User: The target is a four helix bundle protein from the Patescibacteria group.

Target sequence: MQSFKELIVWQRAMELVREVYKASAKLPNTEMYGLTNQMRRCAVSIPSNIAEGRKRGTQRDFTQFLRIADGSAAELETQILLACDLYQVKEFERSKELLSEVQKMLGAIIRTFSLQAASYKLPARKKQHA

Starting antibody Fv: VH: QVQLQESGPGLVKPSETLSLTCTVSGFGGLYIKYHWVRQAPGKGLEWLGVIDHSGNTNYNTPFTSRLTISVDTSKNQFSLKLSSVTAADTAVYYCARSDFDALAHWGQGTLVTVSS VL: EIVLTQSPDFQSVTPKEKVTITCRASQSLLIDLHWYQQKPDQSPKLLIKHALISVSGIPSRFSGSGSGTDFTLTINSLEAEDAATYYCQQSDGGLYTFGQGTKLEIK

Predicted complex (target, then binder):
């Protein structure tokens, strides 16, 4: 089951990691074990949780790991905003674009699976509106 | 910035091989792929095949016995060969470049007519 | 083989109205579906990638939604220049498929 490498959201998350590493290298060296370290760990967590969720083999487990990835995306967003505010760096614009795309993809997938899970557990009624 | 341009003969005789070349402004890396897509007059888009940065190809099922896509990185070109053509192969042929599987860049297309 | 079925095949529409085009996949795609616009005698133009991501330079009236098997392209406040044929496209498993197309004309 090598399907997680075929997932577009995983591939975009991998590109996001590369951009965060490039951009965070422009932060002061005093942040190497502070904000820079935290940003890089959050960025790596996004594709890592997508991959783990896919390997767990059920839609419910996949959805749960996508929620964890989405949480890491929100942490990373906060850290990028802090870095830009504290240090006036411009190197995070590509990272912001990729992060926004990944967050939209995660949200759409999570919402679809949550609606499908709710429809499956309940008698078929008006769920078809969602 | 990204540019693609098809070239090749506009007229091909039945049973012969249709051969087209796409000149690109440069080849991309890991998630960039190169496609041939055609459109018969008045019809929809039909994907023919793809080649990635490593030279790996995938072809649409009806074309697997007749289609060859190849790349020449030294010339910034990739090519299409479709053998044993018939009138049904008359179409506008597009080359295109995908980034993460979305075909964001297209050539202008070239009409190829299969006729005696 | 994944089949993409668009609805409607054809729609005659009035400017300023909201237009909705659907694409249904025979298998789940997650978000691996893209939308294109093609005007007569022109190359297709990518409008929406990965179901919902707007492409730079595309008017904001175009939006995409959906995941899994049911996808929608929406044009809020149609303009006359939006008369074109629209295609969805999927990319699962290294194979690529286009829907049959939806033609929009202006009344």
């Amino acid at each position: 089951m090598q399907s997680f490498k075929e997932l577009i959201v995983w591939q975009r998350a991998m590109e996001l990691v590369r951009e965060v590493y490039k951009a965070s290298a422009k932060l002061p060296n005093t942040e190497m074990y502070g904000l820079t370290n935290q940003m890089r760990r959050c960025a790596v967590s996004i594709p890592s949780n997508i991959a783990e969720g896919r390997k767990r083999g059920t839609q419910r487990d996949f959805t749960q790991f996508l929620r964890i990835a989405d949480g890491s995306a929100a942490e990373l967003e906060t850290q990028i905003l802090l870095a830009c505010d504290l240090y006036q760096v411009k190197e995070f614009e590509r990272s912001k674009e990729l992060l926004s795309e990944v967050q939209k993809m995660l949200g759409a997938i999570i919402r679809t699976f949550s609606l499908q899970a709710a429809s499956y557990k309940l008698p078929a009624r008006k769920k078809q509106h969602a | 910035q990204v540019q693609l341009q098809e070239s090749g003969p506009g007229l091909v005789k039945p049973s012969e091989t249709l051969s087209l070349t796409c000149t690109v402004s440069g080849f991309g890396g890991l998630y960039i792929k190169y496609h041939w897509v055609r459109q018969a007059p008045g019809k929809g888009l039909e994907w023919l095949g793809v080649i990635d940065h490593s030279g790996n190809t995938n072809y649409n099922t009806p074309f697997t016995s007749r289609l060859t896509i190849s790349v020449d990185t030294s010339k910034n070109q990739f090519s299409l060969k479709l053998s044993s053509v018939t009138a049904a192969d008359t179409a506008v042929y597009y080359c295109a470049r995908s980034d993460f599987d979305a075909l964001a860049h297209w050539g202008q297309g070239t009409l190829v007519t299969v006729s005696s | 083989e994944i089949v993409l079925t668009q609805s409607p095949d054809f729609q005659s529409v009035t400017p300023k109205e909201k237009v909705t085009i659907t694409c249904r996949a025979s298998q789940s795609l997650l978000i691996d579906l893209h939308w294109y616009q093609q005007k007569p005698d022109q190359s297709p133009k990518l409008l929406i990638k990965h179901a919902l991501i707007s492409v730079s330079g595309i008017p904001s009236r175009f939006s995409g939604s959906g995941s899994g098997t049911d996808f929608t392209l929406t044009i809020n406040s149609l303009e006359a220049e939006d008369a074109a044929t629209y295609y969805c496209q999927q990319s699962d498993g290294g194979l690529y498929t286009f829907g049959q197309g939806t033609k929009l004309e202006i009344k």

Model: All structures and binding effects here come from calculation rather than measurement.

User: The first trial is H:p.Phe100Leu, numbering sequentially along each antibody chain. What happens?

Model: Computed binding goes up, and this variant becomes the template. In CDR-H3, leucine rests against target Gln11 and Arg12, as phenylalanine does. Neighboring H:Asp99 gains a salt bridge to Arg12, though it also nears the like-charged target Glu15. The smaller side chain may let the loop settle differently.

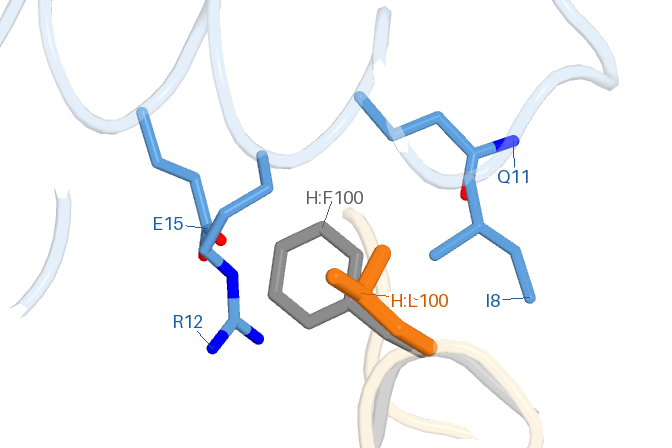
H:p.Phe100Leu, with the old side chain gray, the new one orange, and target Ile8, Gln11, Arg12 and Glu15 blue. Each close-up shows one of several predicted models, with close polar atoms joined by dashes; the text counts only contacts that most of the models share.

User: What about H:p.Tyr31Phe + L:p.Leu30Pro?

Model: The pair is strongly disfavored by the calculation. In the template, H:Tyr31 meets target Gln11 and Glu15, and L:Leu30 meets target Phe113. The variant cannot be placed reliably. Losing the hydroxyl or constraining CDR-L1 with proline could each be responsible.

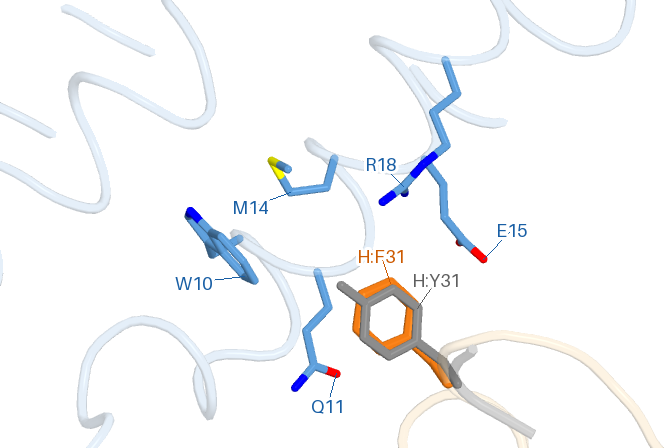
H:p.Tyr31Phe beside target Trp10, Gln11, Met14, Glu15 and Arg18.

User: And L:p.Ile31Met?

Model: The modelled interaction gets weaker, so isoleucine stays. This CDR-L1 side chain trades contact with target Met105 for Ala108 while keeping Ile109. A flexible methionine may fit that hydrophobic patch less snugly than a branched residue.

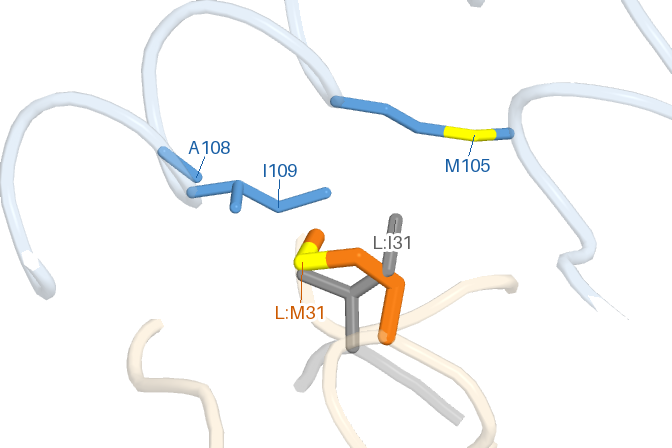
L:p.Ile31Met with target Met105, Ala108 and Ile109.

User: How does L:p.Lys49Gln fare?

Model: It is expected to reduce affinity sharply. This framework lysine forms a salt bridge with target Glu101, despite lying near the positive target Arg12. Neutral glutamine yields no dependable binding geometry, suggesting that the bridge outweighs the repulsion.

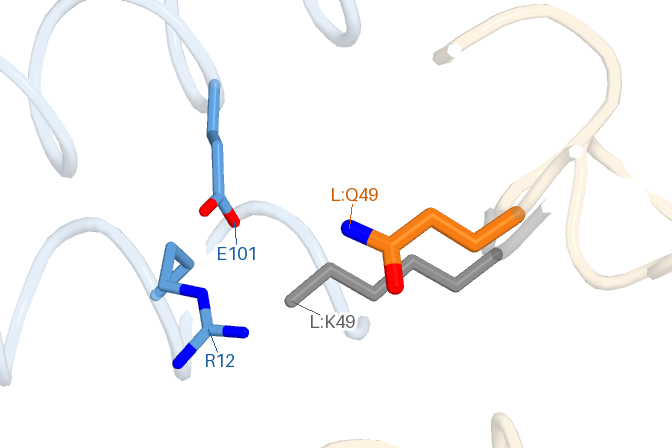
L:p.Lys49Gln with target Arg12 and Glu101.

User: What does L:p.Ile31Asn do?

Model: Computed binding goes down steeply. Isoleucine lies against target Met105 and Ile109, whereas the asparagine variant's placement is uncertain. A polar amide probably suits these greasy side chains poorly, since they offer little to replace its hydrogen bonds with water.

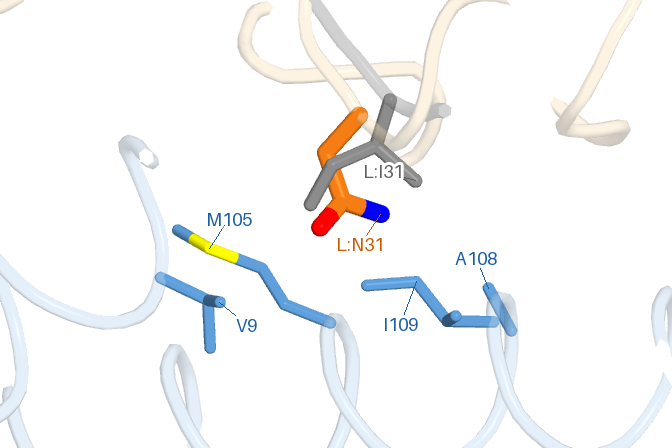
L:p.Ile31Asn near target Val9, Met105, Ala108 and Ile109.

User: Next is H:p.Tyr31Gln.

Model: The modelled interaction gets much weaker. The CDR-H1 tyrosine covers target Gln11 and Glu15, and with glutamine no trustworthy arrangement emerges. The ring's broad surface may provide packing that a slender polar chain cannot.

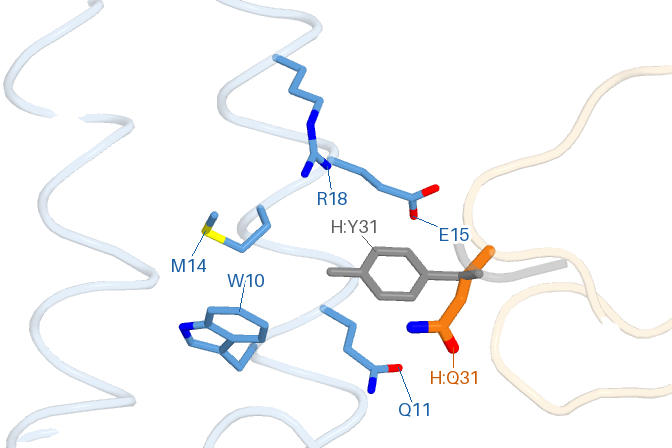
H:p.Tyr31Gln laid onto the template's pose, with target Trp10, Gln11, Met14, Glu15 and Arg18.

User: What follows from L:p.Leu30Glu?

Model: This replacement is expected to hurt badly. Leucine contacts target Phe113, while the glutamate variant has no reliable pose. Burying a negative charge against a nonpolar ring would plausibly be costly.

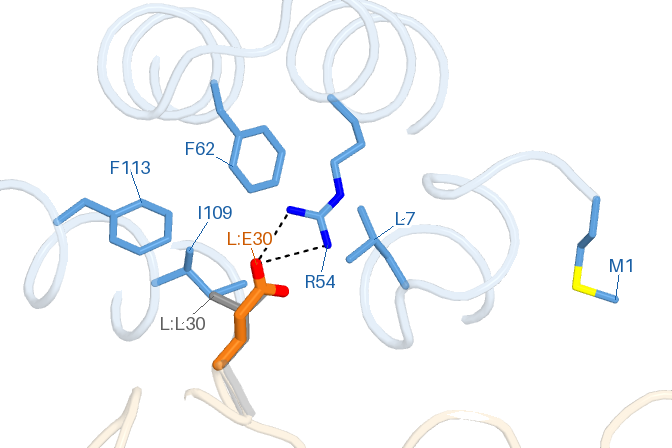
L:p.Leu30Glu with target residues including Phe62, Ile109 and Phe113.

User: How about L:p.Leu52Val?

Model: It is favored by the calculation and joins the template. In CDR-L2, valine keeps leucine's contact with target Lys104 and adds Ala108, while L:Leu30 now reaches target Ile109. The shorter side chain may let the light chain sit closer to this helix.

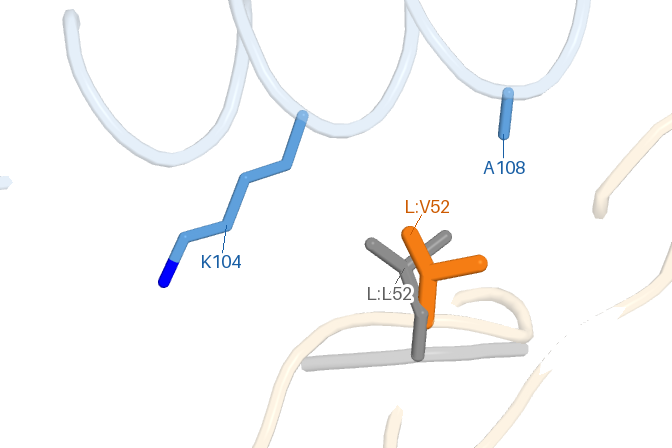
L:p.Leu52Val beside target Lys104 and Ala108.

User: And L:p.Ile31Met + L:p.Ser91Trp?

Model: Computed binding goes down a long way, and neither is kept. Methionine retains target Met105 and Ile109 and adds Ala108. In CDR-L3, serine has no stable partner, and tryptophan only grazes target Glu6. These contacts do not explain so large a loss, although methionine alone is also disfavored on the earlier template.

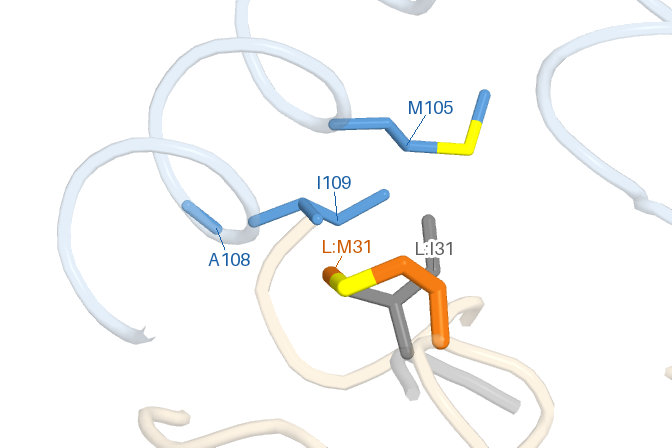
L:p.Ile31Met against target Met105, Ala108 and Ile109.

User: What about H:p.Asp101Asn + L:p.Ile31Val?

Model: Together they are expected to enhance affinity, and both enter the template. H:Asn101, like the aspartate, just brushes target Ile8, and L:Val31 preserves the packing against target Met105 and Ile109. Framework L:Ser67 gains a hydrogen bond to the backbone of target Ala108 but loses packing against Thr112. Either removing a charge or trimming the hydrophobic side chain could contribute.

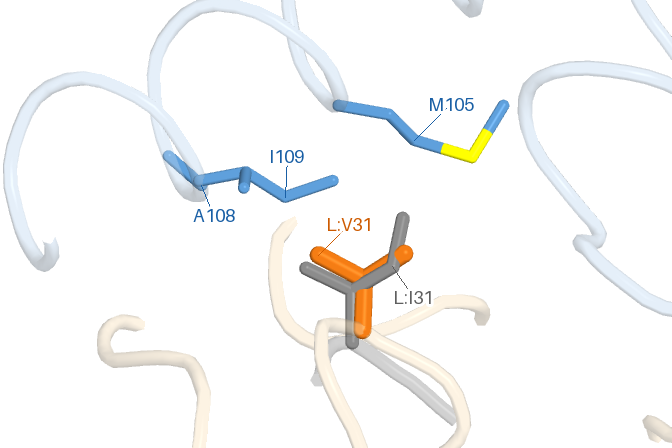
L:p.Ile31Val with target Met105, Ala108 and Ile109.

User: Next comes L:p.Asp32Asn + L:p.Asp92Asn.

Model: Computed binding is about unchanged, so the template stands. L:Asn32 has a fainter contact with target Ile8 than aspartate does, and L:Asn92 loses the hydrogen bond to target Gln2. Ile8 also loses H:Leu100 but gains L:Val31, which may compensate.

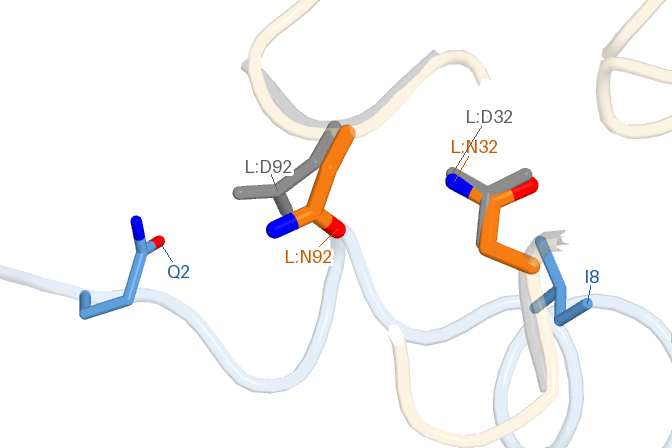
L:p.Asp32Asn + L:p.Asp92Asn near target Gln2 and Ile8.

User: What happens with H:p.Leu30Gln?

Model: The modelled interaction holds roughly level, and leucine stays. It has no lasting target contact, and glutamine merely skims target Arg18, so this CDR-H1 position appears peripheral.

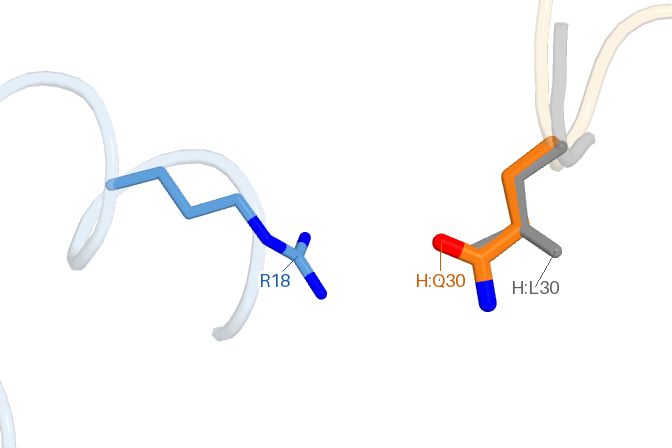
H:p.Leu30Gln near target Arg18.

User: And H:p.Leu100His + L:p.Asp92Thr?

Model: The modelled interaction gets stronger, making this the template. Histidine keeps target Gln11 and Arg12 but gives up Ile8, which leucine reaches in the preceding template. Threonine only brushes target Gln2, where aspartate makes a hydrogen bond. L:Val52 gains target Met105, H:Tyr31 loses target Glu15, and H:Asp99 loses both its bridge to Arg12 and its proximity to Glu15. Less repulsion and new packing may outweigh the losses, but neither replacement can be credited alone.

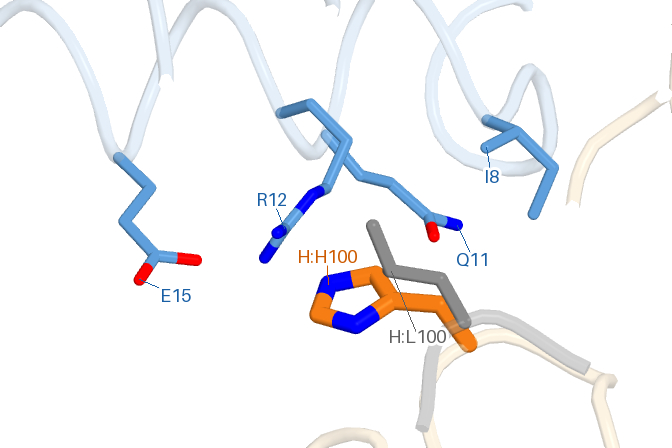
H:p.Leu100His with target Ile8, Gln11, Arg12 and Glu15.

User: How does L:p.His50Ile + L:p.Ile53Tyr do?

Model: The calculation heavily disfavors it. L:Ile50 retains histidine's contacts with target Ile8 and Met105, but L:Tyr53 scarcely meets target Glu101 and Lys104, where isoleucine packs. The antibody shifts, gaining polar contacts with target Glu6 while losing the L:Lys49 salt bridge and L:Val52's packing against Lys104 and Met105. The bulky tyrosine may displace CDR-L2, though this trial does not isolate it.

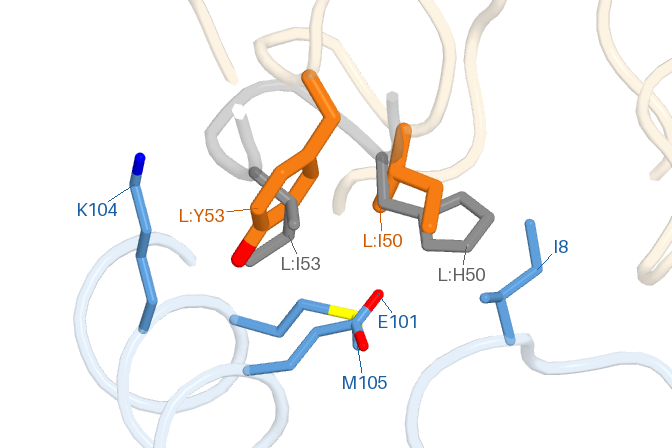
L:p.His50Ile + L:p.Ile53Tyr with target Ile8, Glu101, Lys104 and Met105.

User: What about H:p.Tyr31Thr?

Model: It is expected to hurt. Tyrosine leans on target Gln11, whereas threonine makes only a glancing contact with Glu15. It is probably too short to stand in for the ring.

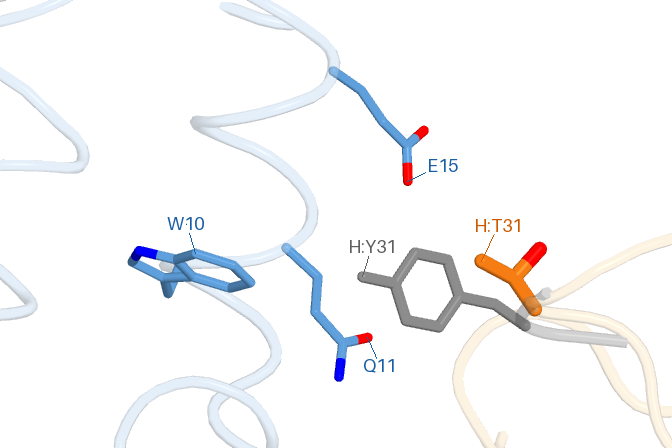
H:p.Tyr31Thr beside target Trp10, Gln11 and Glu15.

User: And H:p.Tyr31Phe + L:p.Asp32Glu?

Model: Computed binding goes down, leaving the template in place. Phenylalanine still meets target Gln11, glutamate still meets target Ile8, and H:His100 gains Ile8 too. The contacts offer no clear explanation; the missing hydroxyl or the longer acidic chain could matter.

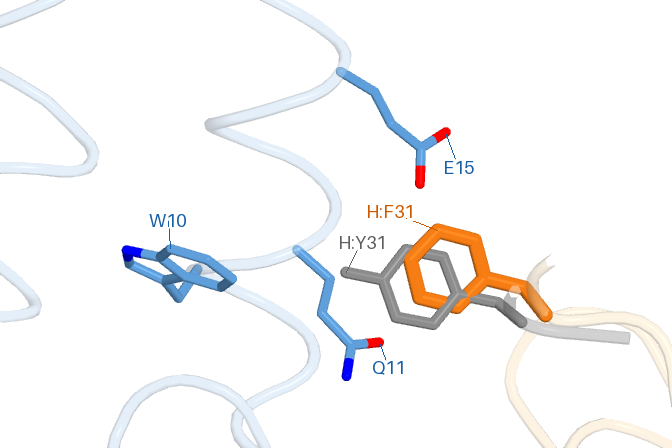
H:p.Tyr31Phe with target Trp10, Gln11 and Glu15.

User: What does L:p.Gly93Asn do?

Model: Expected affinity stays about the same, and glycine is retained. Its faint contact with target Gln2 disappears with asparagine, suggesting that this CDR-L3 contact contributes little.

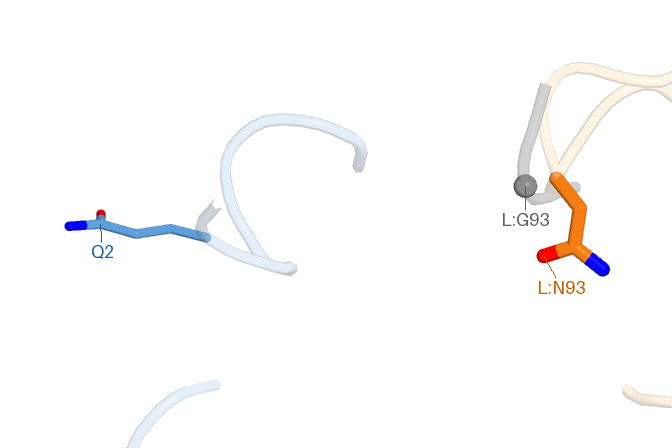
L:p.Gly93Asn near target Gln2.

User: Which design ranks best overall?

Model: The template carrying H:p.Phe100His + H:p.Asp101Asn + L:p.Ile31Val + L:p.Leu52Val + L:p.Asp92Thr. Its computed binding is far stronger than the starting design's, and its interface is predicted with confidence.

Its sequence: VH: QVQLQESGPGLVKPSETLSLTCTVSGFGGLYIKYHWVRQAPGKGLEWLGVIDHSGNTNYNTPFTSRLTISVDTSKNQFSLKLSSVTAADTAVYYCARSDHNALAHWGQGTLVTVSS VL: EIVLTQSPDFQSVTPKEKVTITCRASQSLLVDLHWYQQKPDQSPKLLIKHAVISVSGIPSRFSGSGSGTDFTLTINSLEAEDAATYYCQQSTGGLYTFGQGTKLEIK

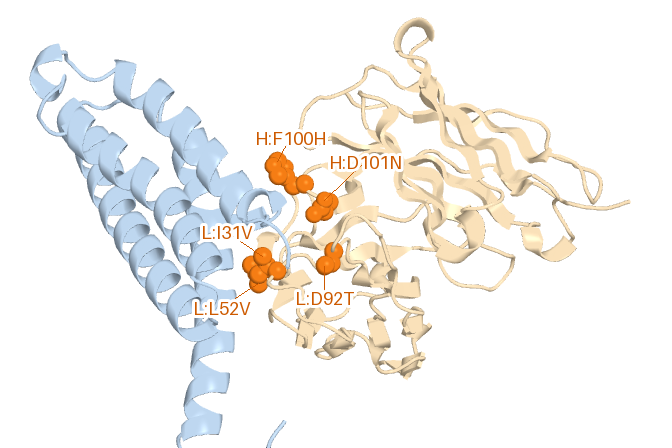
The whole final complex, with the target pale blue, the binder pale orange, and side chains that differ from the start as orange spheres.

User: What does this target want from a binder?

Model: The predictions favor compact hydrophobic side chains along the target helix bearing Lys104, Met105 and Ile109: valine at L:52, and a small branched residue at L:31 rather than methionine or asparagine. L:Leu30 covers target Phe62, Ile109 and Phe113, while L:Asp32 and L:His50 meet target Ile8, and L:Ile53 lies against target Glu101 and Lys104. The framework supplies a positive L:Lys49 for Glu101 and hydrogen bonds from L:Ser67 to target Ala108 and Thr112.

On the heavy chain, they favor tyrosine at H:31 against target Gln11. At H:100, facing Gln11 and Arg12, leucine ranks above phenylalanine, and histidine ranks higher still when paired with L:Thr92.

They argue against neutralizing L:Lys49, putting an acid at L:30, or removing the H:Tyr31 ring. The combinations that bring large aromatics to L:53 or L:91 are also strongly disfavored.